# Mutating an antibody Fv against TusB

The starting design is an antibody Fv modelled against the sulfurtransferase complex subunit TusB from Gammaproteobacteria. Every structure and effect described here comes from prediction, and no binding has been measured.

Target: MDNATLHLVQQSASASSALRDCLASCQPADPIVLMHDAVYAALYKPADNEFYALRPDLEERGLLDRIDKAIHVIDYPDLVALSDRYRHNLSWF

Starting design: VH: QVQLVQSGAEVKKPGASVKVSCKVSGYNFTLLLIHWVRQAPGKGLEWMGGFVPLLDWIIYAQKFQGRVTMTEDTSTDTAYMELSSLRSEDTAVYYCATEELDRSYDDYSGPWGQGTLVTVSS VL: QSVVTQPPSVSAAPGQKVTISCSGSSSNIGRYFVSWYQQLPGTAPKLLIYDNNKRPSGIPDRFSGSKSGTSATLGITGLQTGDEADYYCGTGDGNGLQYVFGGGTKLTVL

Computed backbone of the complex, before any changes:
Amino acid sequence: MDNATLHLVQQSASASSALRDCLASCQPADPIVLMHDAVYAALYKPADNEFYALRPDLEERGLLDRIDKAIHVIDYPDLVALSDRYRHNLSWF
Amino acid sequence: QVQLVQSGAEVKKPGASVKVSCKVSGYNFTLLLIHWVRQAPGKGLEWMGGFVPLLDWIIYAQKFQGRVTMTEDTSTDTAYMELSSLRSEDTAVYYCATEELDRSYDDYSGPWGQGTLVTVSS
Amino acid sequence: QSVVTQPPSVSAAPGQKVTISCSGSSSNIGRYFVSWYQQLPGTAPKLLIYDNNKRPSGIPDRFSGSKSGTSATLGITGLQTGDEADYYCGTGDGNGLQYVFGGGTKLTVL
């Protein structure tokens, strides 16, 4: 069980500060998962943290071949595995 | 059709500030990456910063950090760029330019505003 | 001094082909998609190529883009006198999470 925090950034349909607030709060070792509209951040990797982006959300938006090479593309089973690996999970909306 | 209309030309004195507006129509304002770019007379394009309204995410070019502020008003679909402590070398045409974030359709355009001349003279 | 470089000028006769290069590094062109912009005299820049090799609606297919490693290329075939303009490449840069333009290339159609 890793003591770093897994951050789940989930934006749906409207503008929010979810990503900005996540980046201001996270530690360098904290992994960040981009979901829903937050996957638009995958176009440019916004910090040195490990970043993950959900494939279905990328595909729906036409982004899969455009993301930053350093970002890991994952499916829902991978998200479950990440959630189990880290002791703390925080969601940002 | 996406259109970007900028505010009119301005003449400023050294030390003043200028605020340029860019009104967007014909597209969802929040799904844009909005760039601010300037061009001094006879020079190339110089990126000043970018903003993604959806993510409330702003990045300033390192050269302009501390002098530039980018804001927006989603009720009017208008982006703003303010440059403070103006010098004569800030004389340039200032452009807004957009990049559509969503690539799930075929009709991508990426338009630029018409430009705003800012002249800084004593 | 731009971190992404272009030749300052190129020229070719009407009907010919020209290429314009855009040279960078692994932190910019090697990592992010490249766009190309045309600036006709006295006008705002216009997007010609996005995502390395795609054309926006209304851009004729005699304009093409490609990318290999840390370099990108704009190709223009069937040159017309109306193609005489300044051409810029642009891309992201992972050093400080910036956007960068090439220095620009003046195309003269002789």
């Amino acid at each position: 069980m890793d003591n770093a925090t897994l951050h789940l950034v989930q934006q749906s349909a409207s503008a929010s500060s979810a990503l900005r607030d996540c980046l201001a709060s996270c530690q360098p070792a904290d992994p960040i998962v981009l979901m829903h509209d937050a996957v638009y951040a995958a176009l440019y990797k916004p910090a040195d943290n490990e970043f993950y982006a959900l494939r279905p959300d990328l595909e729906e938006r036409g982004l899969l071949d455009r993301i930053d090479k350093a970002i890991h593309v994952i499916d829902y089973p991978d998200l479950v595995a990440l959630s189990d690996r880290y002791r703390h999970n925080l969601s940002w909306f | 059709q996406v259109q970007l209309v900028q505010s009119g030309a301005e003449v400023k004195k050294p030390g003043a500030s200028v605020k340029v507006s860019c009104k967007v129509s014909g597209y969802n304002f929040t799904l844009l990456l909005i760039h601010w770019v300037r061009q001094a007379p006879g020079k190339g394009l110089e990126w000043m910063g970018g903003f993604v309204p959806l993510l409330d995410w702003i990045i300033y070019a390192q050269k302009f950090q501390g002098r530039v502020t980018m804001t927006e008003d989603t009720s009017t679909d208008t982006a703003y760029m303010e440059l403070s402590s103006l010098r004569s070398e800030d004389t340039a045409v200032y452009y807004c330019a957009t990049e559509e974030l969503d690539r799930s359709y075929d009709d991508y355009s990426g338009p630029w505003g018409q430009g705003t001349l800012v002249t800084v003279s004593s | 001094q731009s971190v992404v470089t272009q030749p300052p000028s190129v020229s070719a006769a009407p009907g010919q082909k020209v290429t314009i290069s855009c040279s960078g590094s692994s932190s910019n062109i090697g990592r992010y998609f490249v766009s190309w912009y045309q600036q006709l005299p006295g006008t705002a820049p216009k997007l010609l190529i996005y995502d390395n090799n795609k054309r926006p609606s209304g851009i004729p297919d005699r304009f093409s883009g490609s990318k290999s490693g840390t370099s990108a290329t704009l190709g223009i075939t069937g040159l017309q006198t109306g193609d005489e303009a300044d051409y810029y490449c642009g891309t992201g840069d992972g050093n400080g999470l910036q956007y960068v333009f090439g220095g620009g290339t003046k195309l003269t159609v002789l």

Numbering is sequential along each chain rather than by an antibody scheme, and residues without a chain label belong to the target. Heavy-chain CDR-H2 lays L54, L55 and W57 across a largely hydrophobic surface that includes the target's L19, Y40, A41 and Y44. CDR-H3 forms backbone hydrogen bonds with the target's R61, while light-chain R31 and D51 form salt bridges with its D68 and R66, respectively. Each trial mutates the best design so far, called the reference, and is compared with it.

## Trial 1

Heavy-chain R103K with light-chain D51N and Y99D makes predicted affinity fall sharply. The variant has no reliable pose, so only the old contacts can guide interpretation. Asparagine removes the charge that pairs light-chain D51 with R66, a plausible cost, though the mutations cannot be separated.

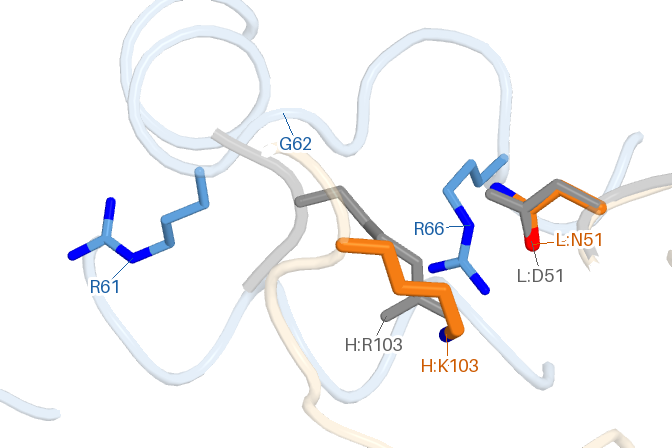
Heavy-chain R103K and light-chain D51N, overlaid on the reference pose near R61, G62 and R66, with old side chains gray, new ones orange and target residues blue. The close-ups each come from a single predicted structure, whose polar contacts are dashed; the discussion ignores those that don't recur across predictions.

## Trial 2

Predicted affinity falls with heavy-chain R103K and light-chain Y32F and F33M. The lysine keeps the backbone hydrogen bond to R61 and adds packing on L63. However, light-chain F32 lacks the hydroxyl to bond with D68, and light-chain M33 touches R66 but no longer D65. These losses may outweigh the gain.

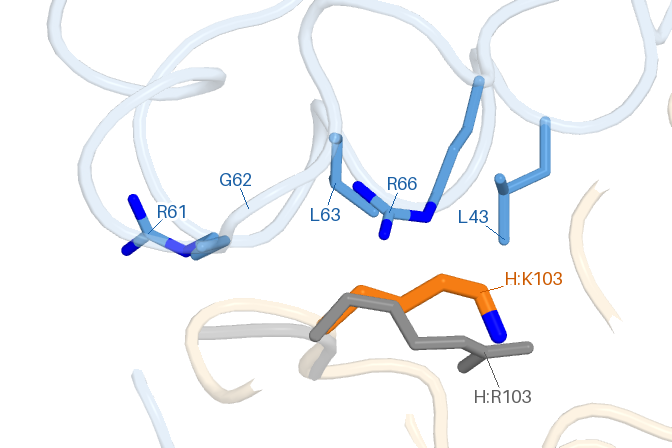
Heavy-chain R103K beside R61, G62, L63 and R66.

## Trial 3

Heavy-chain L54T, L55W and L101Y bring a large fall in predicted affinity. The model cannot place this variant with confidence. All three leucines pack on Y40 in the reference, so shortening one and enlarging two may spoil the fit around that ring.

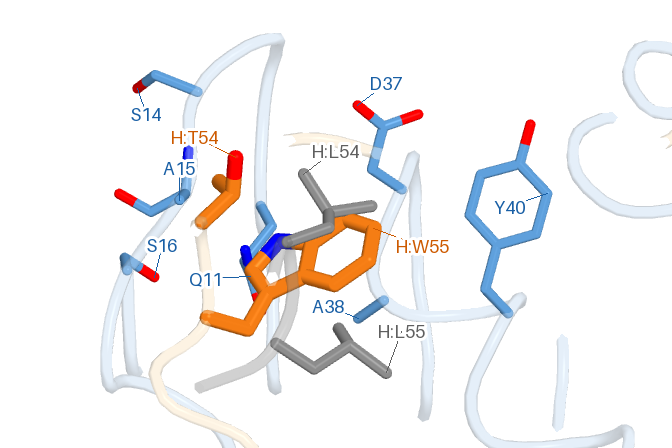
Heavy-chain L55W and L54T, superimposed on the reference pose near Q11, S16, D37 and Y40.

## Trial 4

With heavy-chain L54F and light-chain R31T and F33W, predicted affinity falls steeply. No dependable pose emerges. Threonine gives up the salt bridge to D68, while the larger aromatics may fit poorly where their predecessors lie, against D37 and Y40 for the heavy chain and D65 and R66 for the light.

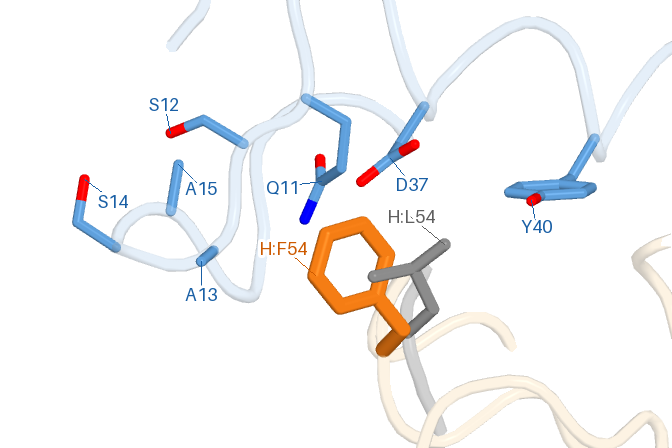
Heavy-chain L54F near Q11, D37 and Y40.

## Trial 5

Combining heavy-chain L55T with light-chain D51E and L97I lowers predicted affinity. The binding mode becomes uncertain. Threonine offers less hydrophobic surface for L19, Y40 and A41, which may matter. The light-chain mutations preserve chemistry but alter reach or shape beside R66, Y44 and P46.

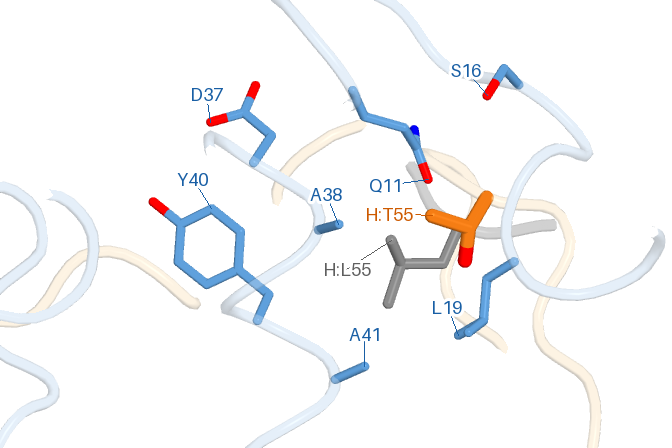
Heavy-chain L55T, laid onto the reference pose near L19, Y40 and A41.

## Trial 6

Predicted affinity falls under heavy-chain L31Q and light-chain R31Q and F33L. The heavy-chain glutamine only grazes Y40, the light-chain glutamine replaces the D68 salt bridge with a hydrogen bond, and the leucine loses D65. Heavy-chain R103 also loses its backbone bond to R61. New contacts from heavy-chain W57 and L101 apparently do not compensate.

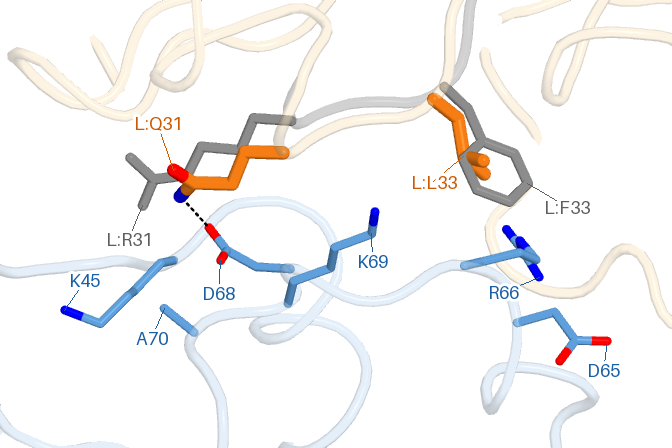
Light-chain R31Q and F33L near D65, R66 and D68.

## Trial 7

Heavy-chain D56L, D102N and S104A raise predicted affinity. The leucine trades a salt bridge with R20 for packing on S16, S17 and R20, suggesting that nonpolar contact can serve here. The asparagine hydrogen-bonds to Y40 and packs on R61, while alanine retains the backbone bond to R61, which needs no serine hydroxyl.

Heavy-chain L33 and V52 gain packing on Y44, although the light chain loses hydrogen bonds to D68 and K69. No mutation can take sole credit, and all three enter the new reference.

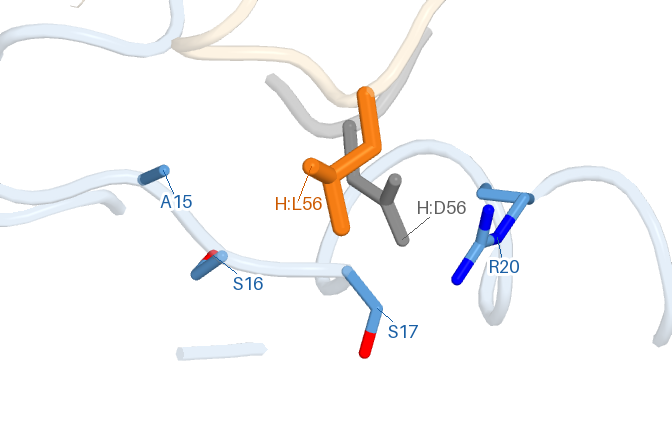
Heavy-chain D56L beside S16, S17 and R20.

## Trial 8

A large fall in predicted affinity follows heavy-chain L31N and L33Q with light-chain R31S. The pose is unresolved. Polar amides replace leucines that pack on Y40 and Y44, and serine cannot form the D68 salt bridge. Any of these could contribute.

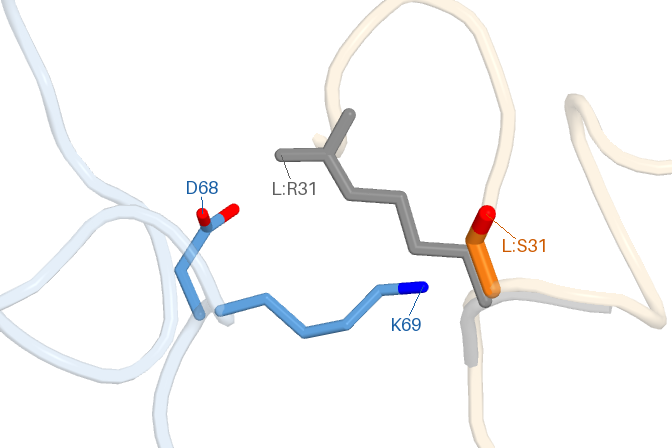
Light-chain R31S, overlaid on the reference pose near D68 and K69.

## Trial 9

Heavy-chain L33V, L54Y and A104N send predicted affinity sharply down. There is no trustworthy placement to inspect. Tyrosine may crowd the site by D37 and Y40 and displace the backbone that bonds to Q11, but the mutations beside Y44 and R61 could also be responsible.

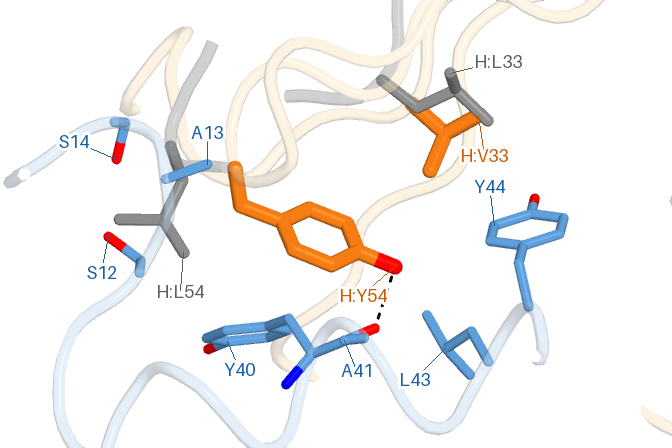
Heavy-chain L54Y and L33V near A13, Y40 and Y44.

## Trial 10

For heavy-chain L33I, L54F and R103M, predicted affinity falls heavily. The model again finds no convincing pose. Methionine removes a positive charge close to R66, but any benefit is hidden. Threonine, phenylalanine and tyrosine at heavy-chain 54 all accompany large falls, suggesting a preference for leucine's shape, although none is tested alone.

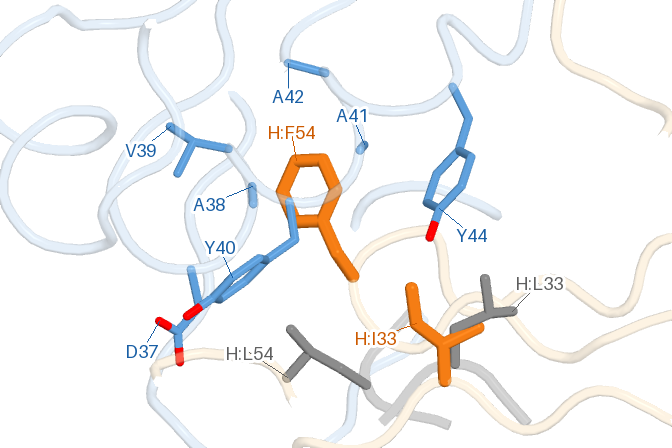
Heavy-chain L54F and L33I, superimposed on the reference pose near D37, Y40 and Y44.

## Trial 11

Heavy-chain R103Q with light-chain R31K and D51Q lowers predicted affinity substantially. The complex is too uncertain to assign contacts. Both light-chain salt bridges are at stake: lysine keeps the charge facing D68 but changes its geometry, and glutamine neutralizes the partner of R66.

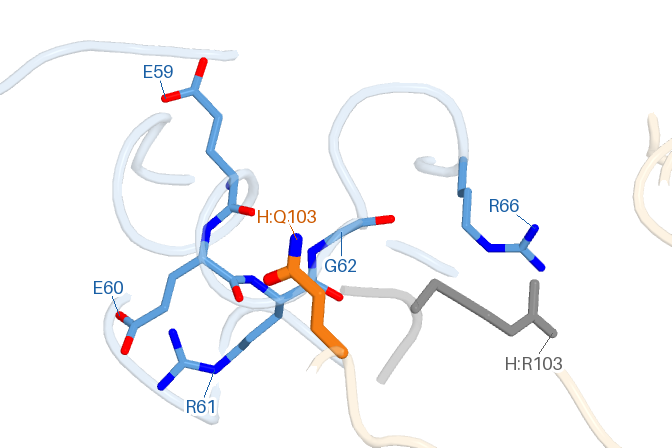
Heavy-chain R103Q, laid onto the reference pose near R61, G62 and R66.

## Trial 12

Predicted affinity falls with heavy-chain L56F and N102K and light-chain R31N. Phenylalanine extends the packing to A15, but lysine loses the hydrogen bond to Y40 and the contact with R61, whose positive charge may disfavor it. Heavy-chain R103 loses its backbone bond to R61 as well. The light-chain asparagine hydrogen-bonds to D68 and the K69 backbone, giving up the salt bridge.

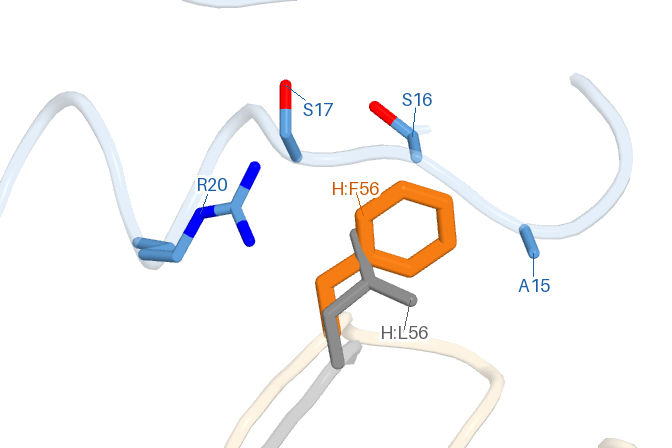
Heavy-chain L56F beside A15, S16, S17 and R20.

## Trial 13

Light-chain R31I, D51Y and N95T produce a steep fall in predicted affinity. No pose is well supported. The partners of D68 and R66 both lose their charge, a likelier cause than the change at light-chain 95, which hardly reaches the target.

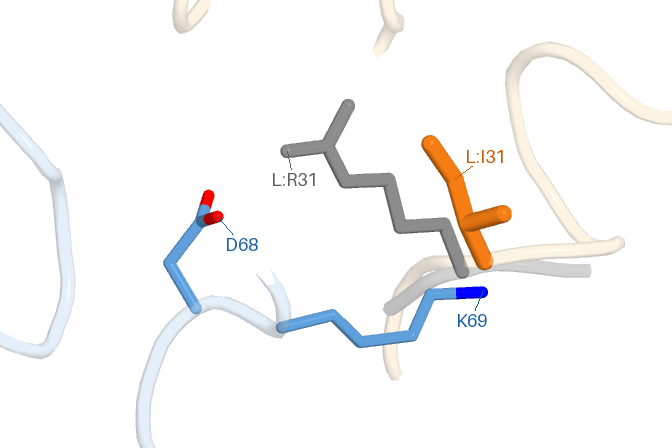
Light-chain R31I, overlaid on the reference pose near D68 and K69.

## Trial 14

With heavy-chain T30Y and W57Y and light-chain N95S, predicted affinity rises. Heavy-chain Y30 packs on A15, which threonine only brushes, and heavy-chain Y57 keeps the contacts with Y44 and P46, so a smaller ring appears sufficient. The serine makes no lasting contact, while light-chain L97 regains packing on Y44. All three mutations are carried forward, their individual effects unknown.

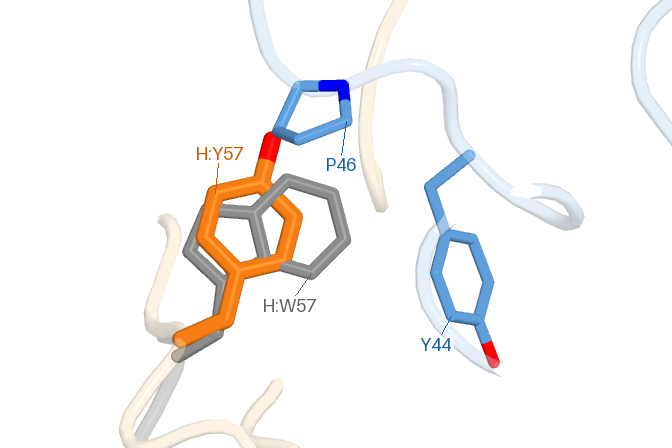
Heavy-chain W57Y beside Y44 and P46.

## Trial 15

Heavy-chain Y30T and L33A with light-chain D93E raise predicted affinity. The restored threonine exchanges packing on A15 for a hydrogen bond to the A13 backbone. Alanine largely withdraws from Y44 while heavy-chain L55 gains packing there, perhaps using the vacated space. Neither acid at light-chain 93 makes steady contact, so contacts do not explain any effect it has. This variant becomes the reference.

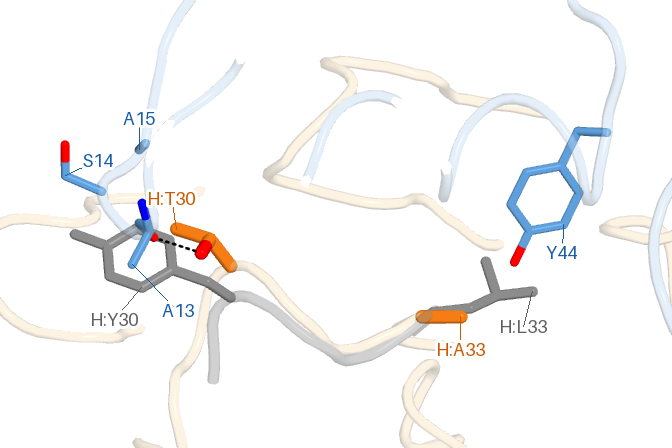
Heavy-chain Y30T and L33A near A13, A15 and Y44.

## Trial 16

Predicted affinity falls markedly with heavy-chain N28L and T30F and light-chain D51E. The pose cannot be established. Phenylalanine lacks the hydroxyl to bond with A13, but bulk alone is a weak explanation, since tyrosine is accommodated in trial 14. As in trial 5, the longer glutamate may pair poorly with R66.

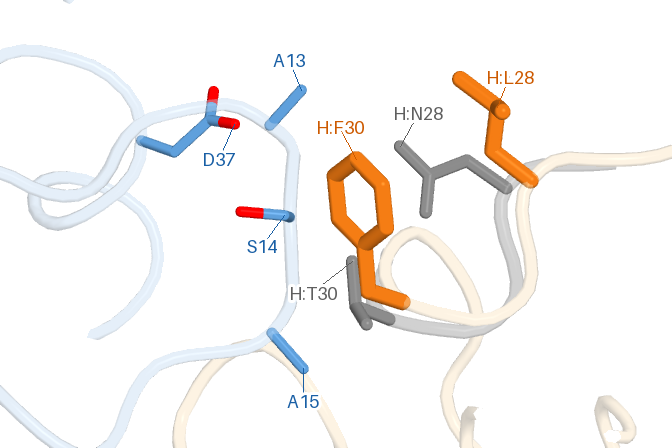
Heavy-chain T30F and N28L, superimposed on the reference pose near A13, S14 and A15.

## The best design and what TusB favors

The best design comes from trial 15. It carries heavy-chain L33A, D56L, W57Y, D102N and S104A and light-chain D93E and N95S. Its predicted affinity is far above that of the start, and its modelled interface is moderately confident.

Final design: VH: QVQLVQSGAEVKKPGASVKVSCKVSGYNFTLLAIHWVRQAPGKGLEWMGGFVPLLLYIIYAQKFQGRVTMTEDTSTDTAYMELSSLRSEDTAVYYCATEELNRAYDDYSGPWGQGTLVTVSS VL: QSVVTQPPSVSAAPGQKVTISCSGSSSNIGRYFVSWYQQLPGTAPKLLIYDNNKRPSGIPDRFSGSKSGTSATLGITGLQTGDEADYYCGTGEGSGLQYVFGGGTKLTVL

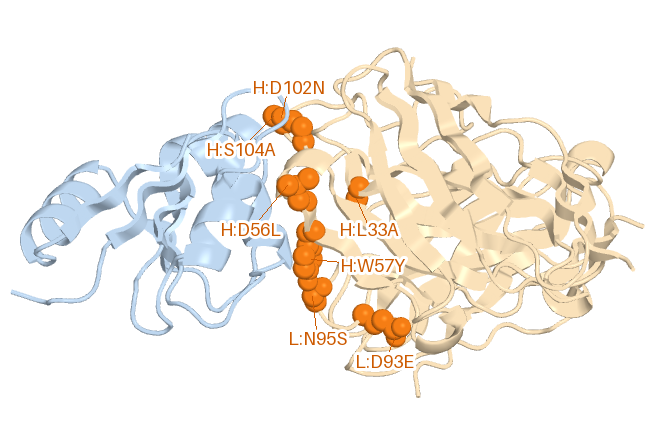
The final complex, with TusB pale blue, the binder pale orange and side chains that differ from the start as orange spheres.

Because mutations come in groups, preferences at single positions remain inferences. The predictions favor hydrophobic cover around the target's Y40 and Y44, with leucines at heavy-chain 31, 54, 55 and 101 and light-chain 97, tyrosine at heavy-chain 57 and a small residue at heavy-chain 33. Nearby, they favor heavy-chain L56 against R20, T30 bonding to the A13 backbone and N102 bonding to Y40.

On the charged side, the predictions favor keeping the backbone bonds from heavy-chain 103 and 104 to R61, with light-chain R31 facing D68 and light-chain D51 and F33 meeting R66. They disfavor polar or aromatic replacements for the leucines around Y40, and changes to either light-chain salt bridge, even those that preserve charge.